Interviewer: The target is a DUF3574 domain-containing protein from Xanthomonadales, possibly just one domain of it: MSRRALARLSLAGTLAALAGCQVEWARDHPLGCRSDEQALLRDTLYFGRAIPGGGEVDETAWQRFDAEVLAPAFPRGYTTLDARGHWLGDGGAPVSEASRLVVIVHARDAASEVALRTVVAAYRERFHQQAVLRERGAVCAAF

The starting binder is a nanobody: DVQLVESGGGLVQPGGSLRLSCAASESISSVPWPAWYRQGPGEQRELVAVILKSGTANYADSVKGRFTISRDNAKNMVYLLMSNLRPEDTAVYYCNRNPSNPWGQGTQVTVSS

The predicted pose of the binder on its target:
């Protein structure tokens, strides 16, 4: 009688082995990415086009910034979007400004971090901005 | 186009220093993104340091505090001063203003006891 109970424990061990494979698969993909996907970072930079003190970053100035700064920073590619930013200005009044968003999907590496910091610094210096909003997410990407 | 030519590499012991030079064929003041890159054995080329027209510099975290990029617009030069060098800094170092531009020959830096 007791030796047949040991055989039943062997079946439970088989199910635990299958569960162990699923746990190892999940640990190998911390974002829930499929095996044919890459775990990458997506950074979005929000470039407000109003210039403190008057004026704005017009299309000519933007194209120069794009060619001189963005293109060399992100040679593997990036995407731009026309947008409109809305916030509360000084004194609580609603403010709206034209904005340009730049989306970069990249590996987690030091070169990308230098590039992102430099692009932000370049925009702030060229157009006298106090800040550039930088937003980061983790993504599963396939090519 | 502005051509950038690297020099100043060599063999150095760990903890040593080297200064790399990047000579521009035209005024460096018109180059908005002069930068140093490096490529170690079997690795992809990576951005190491960049200096803006304003003189503001940014670095990869692995070299921050040890490397200093600078520019001399009057001499049309960009420099990379490397201090406290480590074996993992061994690479061919390149200067370029845009990765889409042709790469130069680079300058070899070897950090070895």
């Amino acid at each position: 009688m007791s030796r047949r109970a040991l055989a039943r424990l062997s079946l439970a061990g088989t199910l635990a082995a299958l569960a162990g494979c699923q746990v190892e698969w999940a640990r190998d993909h911390p974002l829930g990415c499929r095996s044919d996907e890459q775990a990458l970072l997506r950074d979005t930079l929000y470039f407000g086009r109003a210039i403190p003190g008057g004026g704005e970053v017009d299309e000519t100035a933007w194209q120069r910034f794009d060619a001189e700064v963005l293109a060399p920073a992100f040679p593997r590619g990036y995407t731009t979007l026309d947008a409109r930013g809305h916030w509360l200005g000084d004194g609580g009044a609603p403010v709206s400004e034209a904005s340009r968003l730049v989306v970069i999907v990249h590996a987690r590496d030091a070169a990308s971090e230098v590039a992102l910091r430099t692009v932000v610094a370049a925009y702030r210096e060229r157009f006298h901005q106090q800040a550039v909003l930088r937003e980061r997410g983790a993504v599963c990407a396939a090519f | 186009d502005v051509q950038l030519v690297e020099s100043g590499g060599g063999l150095v012991q760990p903890g040593g220093s080297l200064r790399l030079s990047c000579a521009a064929s035209e005024s460096i003041s018109s180059v908005p993104w002069p930068a140093w890159y490096r490529q170690g054995p079997g690795e992809q080329r990576e951005l190491v340091a960049v200096i803006l027209k304003s003189g503001t510099a940014n670095y990869a975290d692995s070299v921050k505090g040890r490397f200093t990029i600078s520019r001399d617009n009057a001499k049309n030069m960009v420099y990379l001063l490397m201090s406290n060098l480590r074996p993992e800094d061994t690479a061919v170092y390149y200067c370029n203003r845009n990765p889409s531009n042709p790469w130069g020959q680079g300058t070899q830096v070897t950090v070895s006891s």

Where do they meet?

Designer: On a mostly helical surface formed by target residues E68 to P75 and A110 to E125. Numbering is sequential along each chain, with no antibody scheme. Every structure and every effect on binding here is a computed prediction, not a measurement.

The binder's W33, in CDR1, lies against target V69, P72, A73, T118 and V119. CDR2 runs along the target helix bearing T118 and E125, CDR3 meets target P72, and framework residue D61 forms a salt bridge with target R117.

Interviewer: Each trial alters the best binder so far, the baseline. What is the net effect of L52Y/S54T?

Designer: A predicted loss in binding. In the baseline's CDR2, L52 rests on target T118, A121 and A122, and S54 hydrogen bonds to target E125. The variant has no reliable pose. Tyrosine may be too bulky against the helix, but neither swap is tested alone.

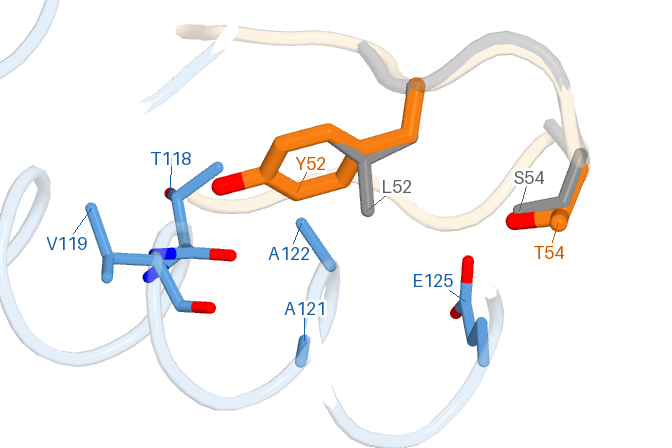
L52Y/S54T overlaid on the earlier pose, with old side chains gray, new ones orange, and target residues including T118, A122 and E125 blue. The close-ups each come from a single predicted structure, whose polar contacts are dashed; the discussion ignores those that don't recur across predictions.

Interviewer: Tell me if L52F/Y59S compromises binding.

Designer: Yes, the prediction is weaker. A ring replaces the leucine on the helix, and serine replaces Y59, whose backbone hydrogen bonds to target R117. The new contacts are uncertain, and either swap could be responsible.

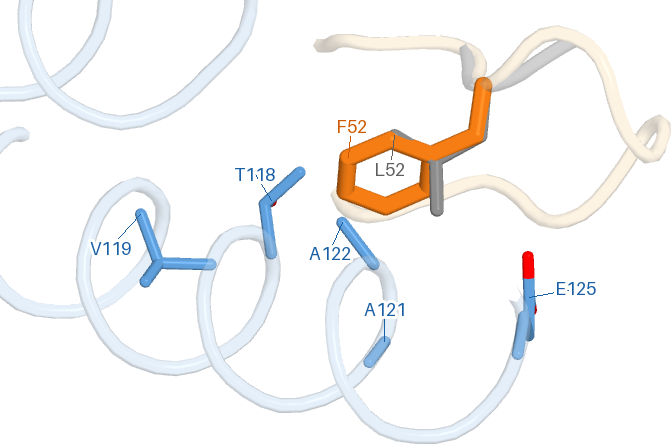
L52F overlaid on the earlier pose, near target T118, A121 and A122.

Interviewer: Would N58D be a step backward?

Designer: Yes, modelled binding worsens. N58 in CDR2 hydrogen bonds to target T118, whereas the variant cannot be placed with confidence. Aspartate has nearly the same shape, so its charge or its inability to donate a hydrogen bond is the likely problem.

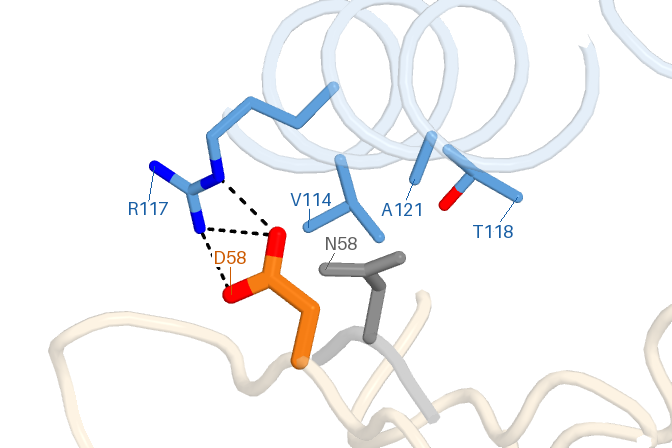
N58D with target V114, R117, T118 and A121.

Interviewer: What does W33F do overall?

Designer: It costs predicted binding. Tryptophan spans both stretches of the site, and with phenylalanine no dependable pose emerges. The smaller ring probably cannot cover the same patch, and it lacks the indole's hydrogen bond donor.

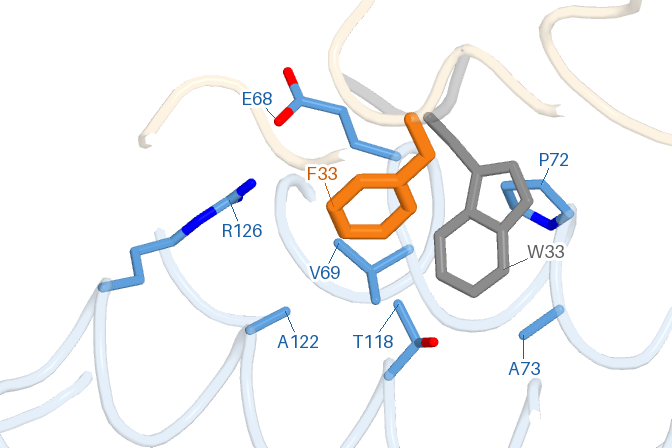
W33F overlaid on the earlier pose, among target V69, P72, A73 and T118.

Interviewer: Does V50Y/S54Y compromise binding?

Designer: It is predicted to. V50 in CDR2 sits against target T118, and S54 bonds to target E125. Tyrosines may crowd these close approaches, though there is no trustworthy pose to confirm it.

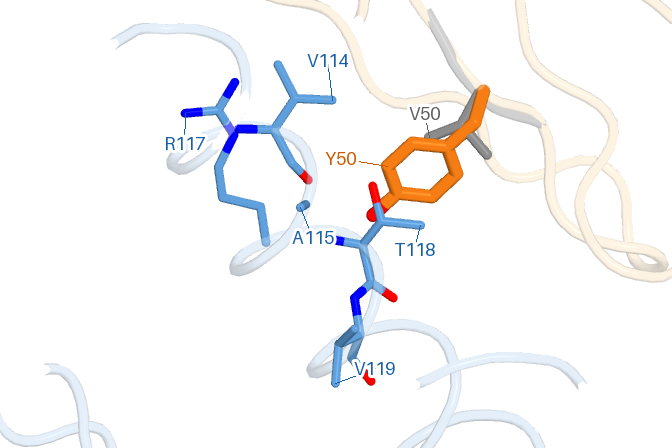
V50Y overlaid on the earlier pose, near target V114, A115 and T118.

Interviewer: Would P32V/P99N set the binder back?

Designer: Yes, computed binding falls. P32 in CDR1 touches target E68, and P99 in CDR3 meets target P72 and P75. The variant's placement is unresolved. Removing prolines could loosen the loops, but the two effects cannot be separated.

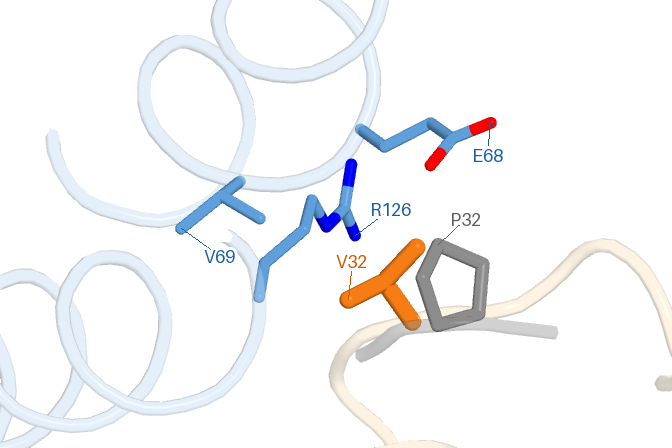
P32V with target E68, V69 and R126.

Interviewer: What is the net result of S54H/R97L?

Designer: A predicted loss, so the starting design remains the baseline. Histidine replaces the serine bonded to target E125, and leucine removes a CDR3 charge that only grazes target P72. With no convincing pose, the cause stays open.

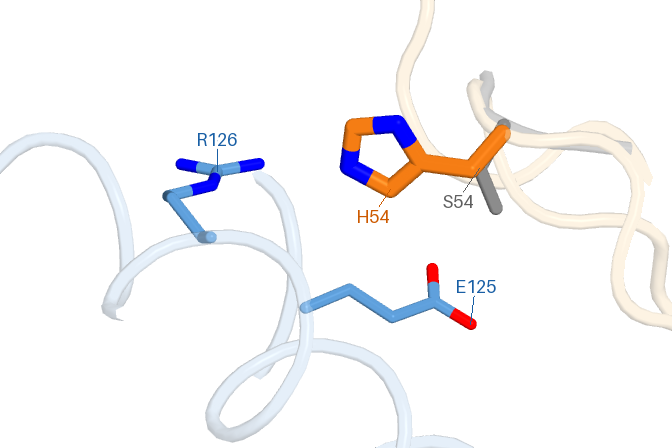
S54H overlaid on the earlier pose, beside target E125 and R126.

Interviewer: Tell me if Y59N hurts binding.

Designer: It doesn't; it strengthens predicted binding and becomes the baseline. The backbone bond to target R117 persists, while contacts shift elsewhere. Binder P32 gains target P72, and binder W33 gains target A115. Binder L52 trades target A121 and A122 for V69, and binder S54 loses its bond to E125. That mixture doesn't clearly explain the gain.

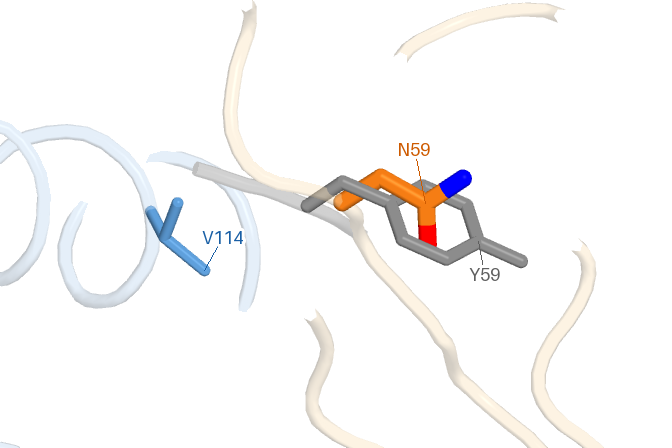
Y59N with target V114.

Interviewer: Would L52I be a step backward?

Designer: No, a predicted step forward, and it is kept. Leucine presses on target V69 and T118, while isoleucine only brushes those and A122. Its branching may fit better beside the helix, but the lighter contacts alone don't account for the result.

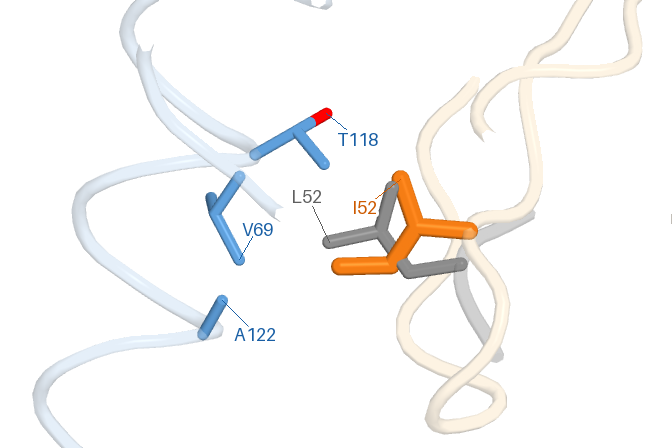
L52I with target V69, T118 and A122.

Interviewer: What is the net effect of V50I/I52F?

Designer: A large loss in predicted binding. V50 lies against target V114 and T118, with I52 lightly touching nearby. Enlarging both leaves no reliable pose, which suggests limited room along this helix.

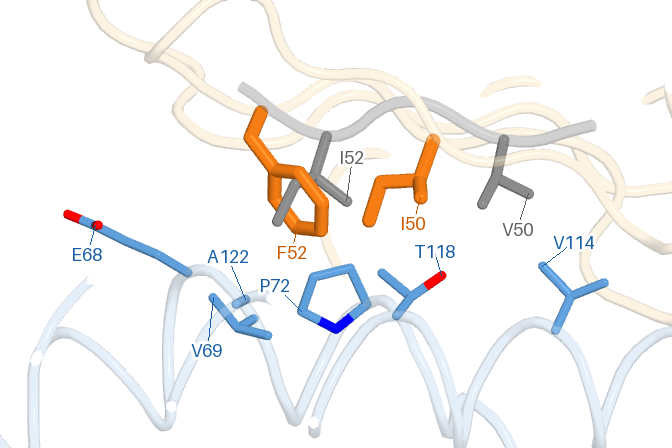
V50I/I52F with target V69, V114, T118 and A122.

Interviewer: Does S54T/N98L compromise binding?

Designer: No, computed binding improves, and both swaps join the baseline. Neither old residue holds a steady contact. Now T54 grazes target R126, L98 in CDR3 grazes target P72 and A73, and neighbouring P99 settles onto target P72 and P75. Leucine may suit that nonpolar patch, though the credit belongs to the pair.

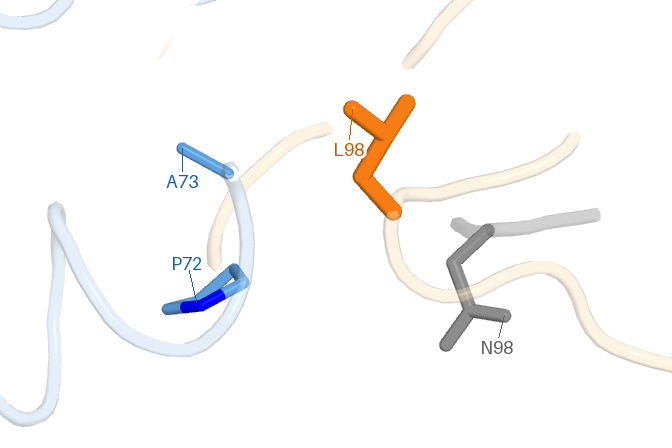
N98L near target P72 and A73, with the old binder overlaid on the new pose.

Interviewer: Would P34L set things back?

Designer: No, the prediction advances, and the swap stays. Neither residue at this CDR1 position steadily touches the target. However, binder P32 gains contact with target E68 and binder K53 forms a salt bridge to it, while binder P99 loses its packing against P72 and P75. The effect seems indirect, perhaps through loop shape.

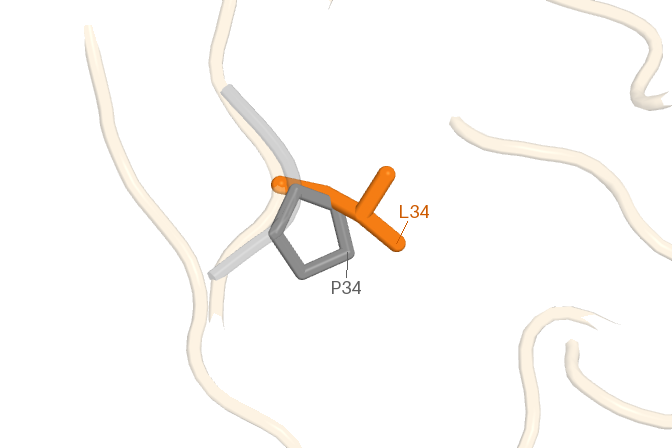
P34L, with no target residue close enough to be drawn.

Interviewer: Where does W33I/N59E leave binding overall?

Designer: Far weaker in the prediction. In this baseline, W33 hydrogen bonds to the backbone of target E68 and V69 besides covering its nonpolar patch, and N59 keeps the backbone bond to target R117. The variant has no credible pose. Losing the indole is a plausible cause, but glutamate may contribute.

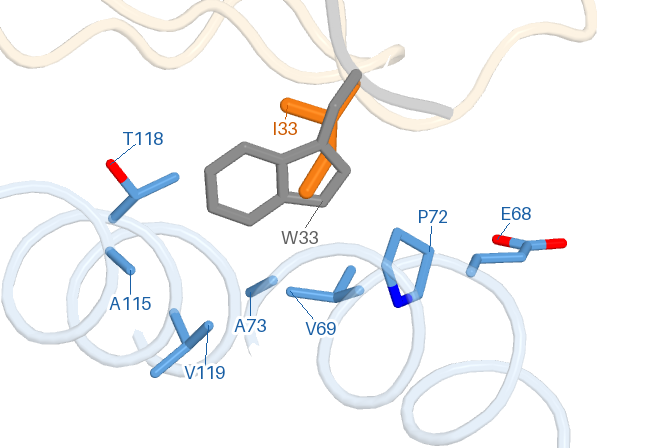
W33I with target E68, V69, P72, T118 and V119.

Interviewer: Tell me if N59S/L98D compromises binding.

Designer: Yes, predicted binding drops sharply. S59 retains the backbone bond to target R117, but D98 loses leucine's light touch on target P72. Binder W33 also loses its bond to target V69 and its packing against T118 and V119. A charge beside the nonpolar patch may be disruptive, although neither swap is isolated.

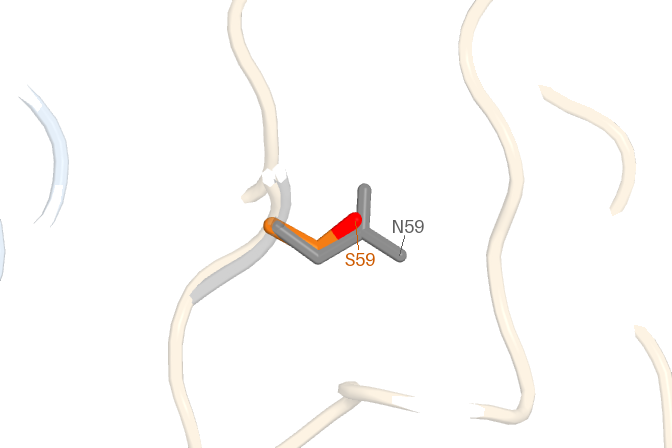
N59S, with no target residue near enough to be drawn.

Interviewer: Would N59H be a step backward?

Designer: More like standing still in the prediction, so N59 stays. Histidine makes the same backbone bond to target R117, a contact that needs no particular side chain.

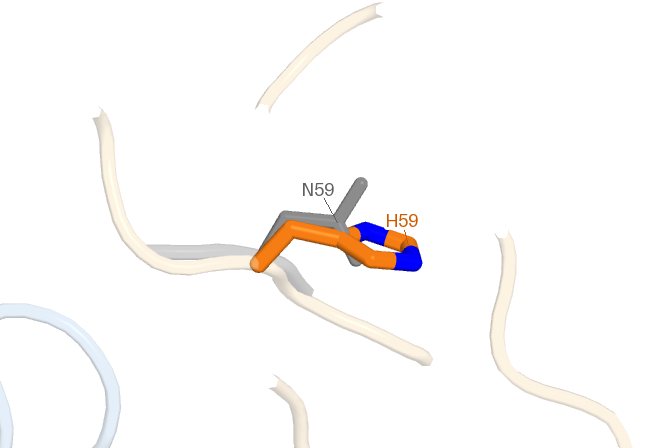
N59H, with no target residue within drawing range.

Interviewer: What is the net effect of T56I/P99N?

Designer: A predicted gain, giving a new baseline. In CDR2, I56 gives up threonine's hydrogen bond to target E125, but still lies against A121 and E125 and adds A122. Binder T54 now bonds to E125, and binder I52 closes onto A122. In CDR3, P99 only skims target P72, whereas N99 hydrogen bonds to its backbone and rests on target P75. Either swap could help. P99N also appeared in an earlier losing pair, so a pair's result is no verdict on each member.

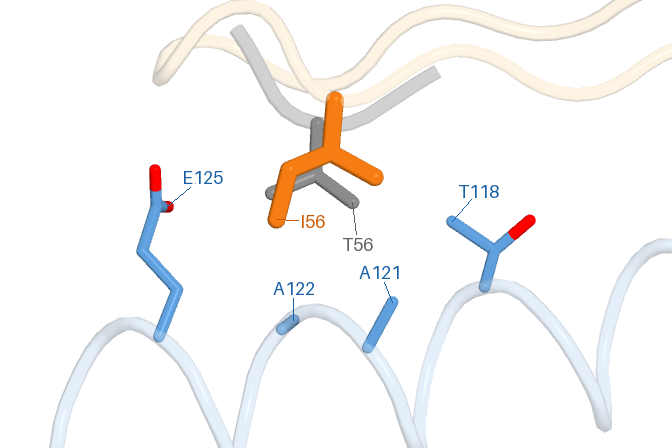
T56I with target T118, A121, A122 and E125.

Interviewer: Does N58S compromise binding?

Designer: No, predicted binding is about the same, and the baseline keeps N58. Serine preserves the hydrogen bond to target T118, though binder T54 loses its bond to E125. Set beside the aspartate result, this suggests the position suits a neutral side chain that can donate a hydrogen bond.

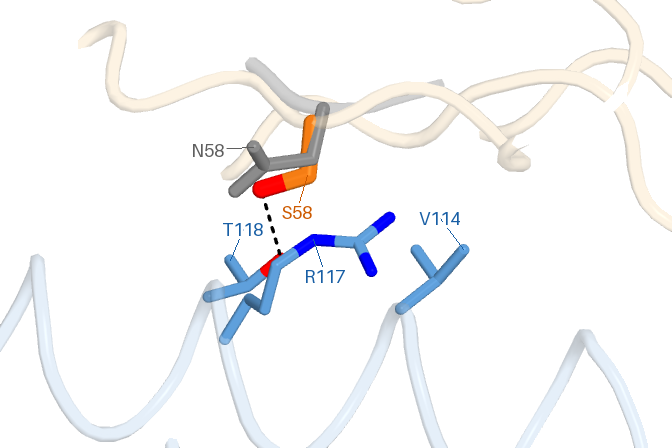
N58S with target V114, R117 and T118.

Interviewer: Would P32I/I56R be a step backward?

Designer: Yes, modelled binding worsens. I32 touches target E68 as proline does. R56 keeps target A121 and forms a salt bridge with E125, but gives up A122. The binder also loses K53's salt bridge to E68 and T54's bond to E125, so the new charge pair may not repay what is lost.

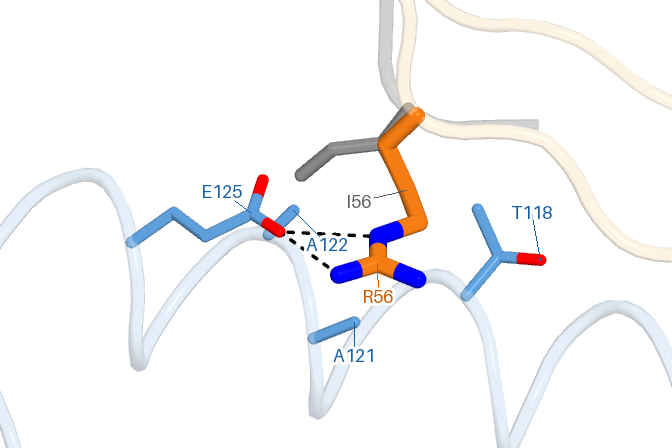
I56R with target T118, A121, A122 and E125.

Interviewer: Which design comes out best?

Designer: The one carrying P34L/L52I/S54T/T56I/Y59N/N98L/P99N. It is predicted to bind far better than the start, with a confidently modelled interface.

Its sequence is: DVQLVESGGGLVQPGGSLRLSCAASESISSVPWLAWYRQGPGEQRELVAVIIKTGIANNADSVKGRFTISRDNAKNMVYLLMSNLRPEDTAVYYCNRLNSNPWGQGTQVTVSS

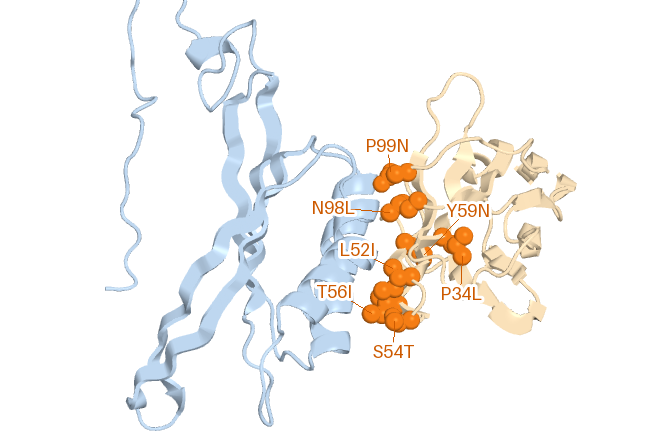
The whole final complex, with the target pale blue, the binder pale orange, and side chains that differ from the start as orange spheres.

Interviewer: What does this target want from a binder?

Designer: The predictions favor tryptophan at binder position 33, covering target V69, P72, A73, T118 and V119 and bonding to the backbone of E68 and V69. Along the target helix from A111 to A122, they favor aliphatic side chains, here the binder's L47, V50, I52 and I56.

Polar contacts surround that core. Binder K53 and D61 pair with target E68 and R117, and binder T54 and N99 hydrogen bond to target E125 and the P72 backbone. Asparagine or serine at binder position 58 serves target T118. Position 59 bonds to R117 through the backbone, with asparagine and histidine faring alike. Leucine at 34 appears to help indirectly.

The predictions argue against shrinking W33 or putting aspartate at 58. More tentatively, because those swaps came in pairs, they disfavor aromatic rings at 50, 52 and 54, arginine at 56 and aspartate at 98.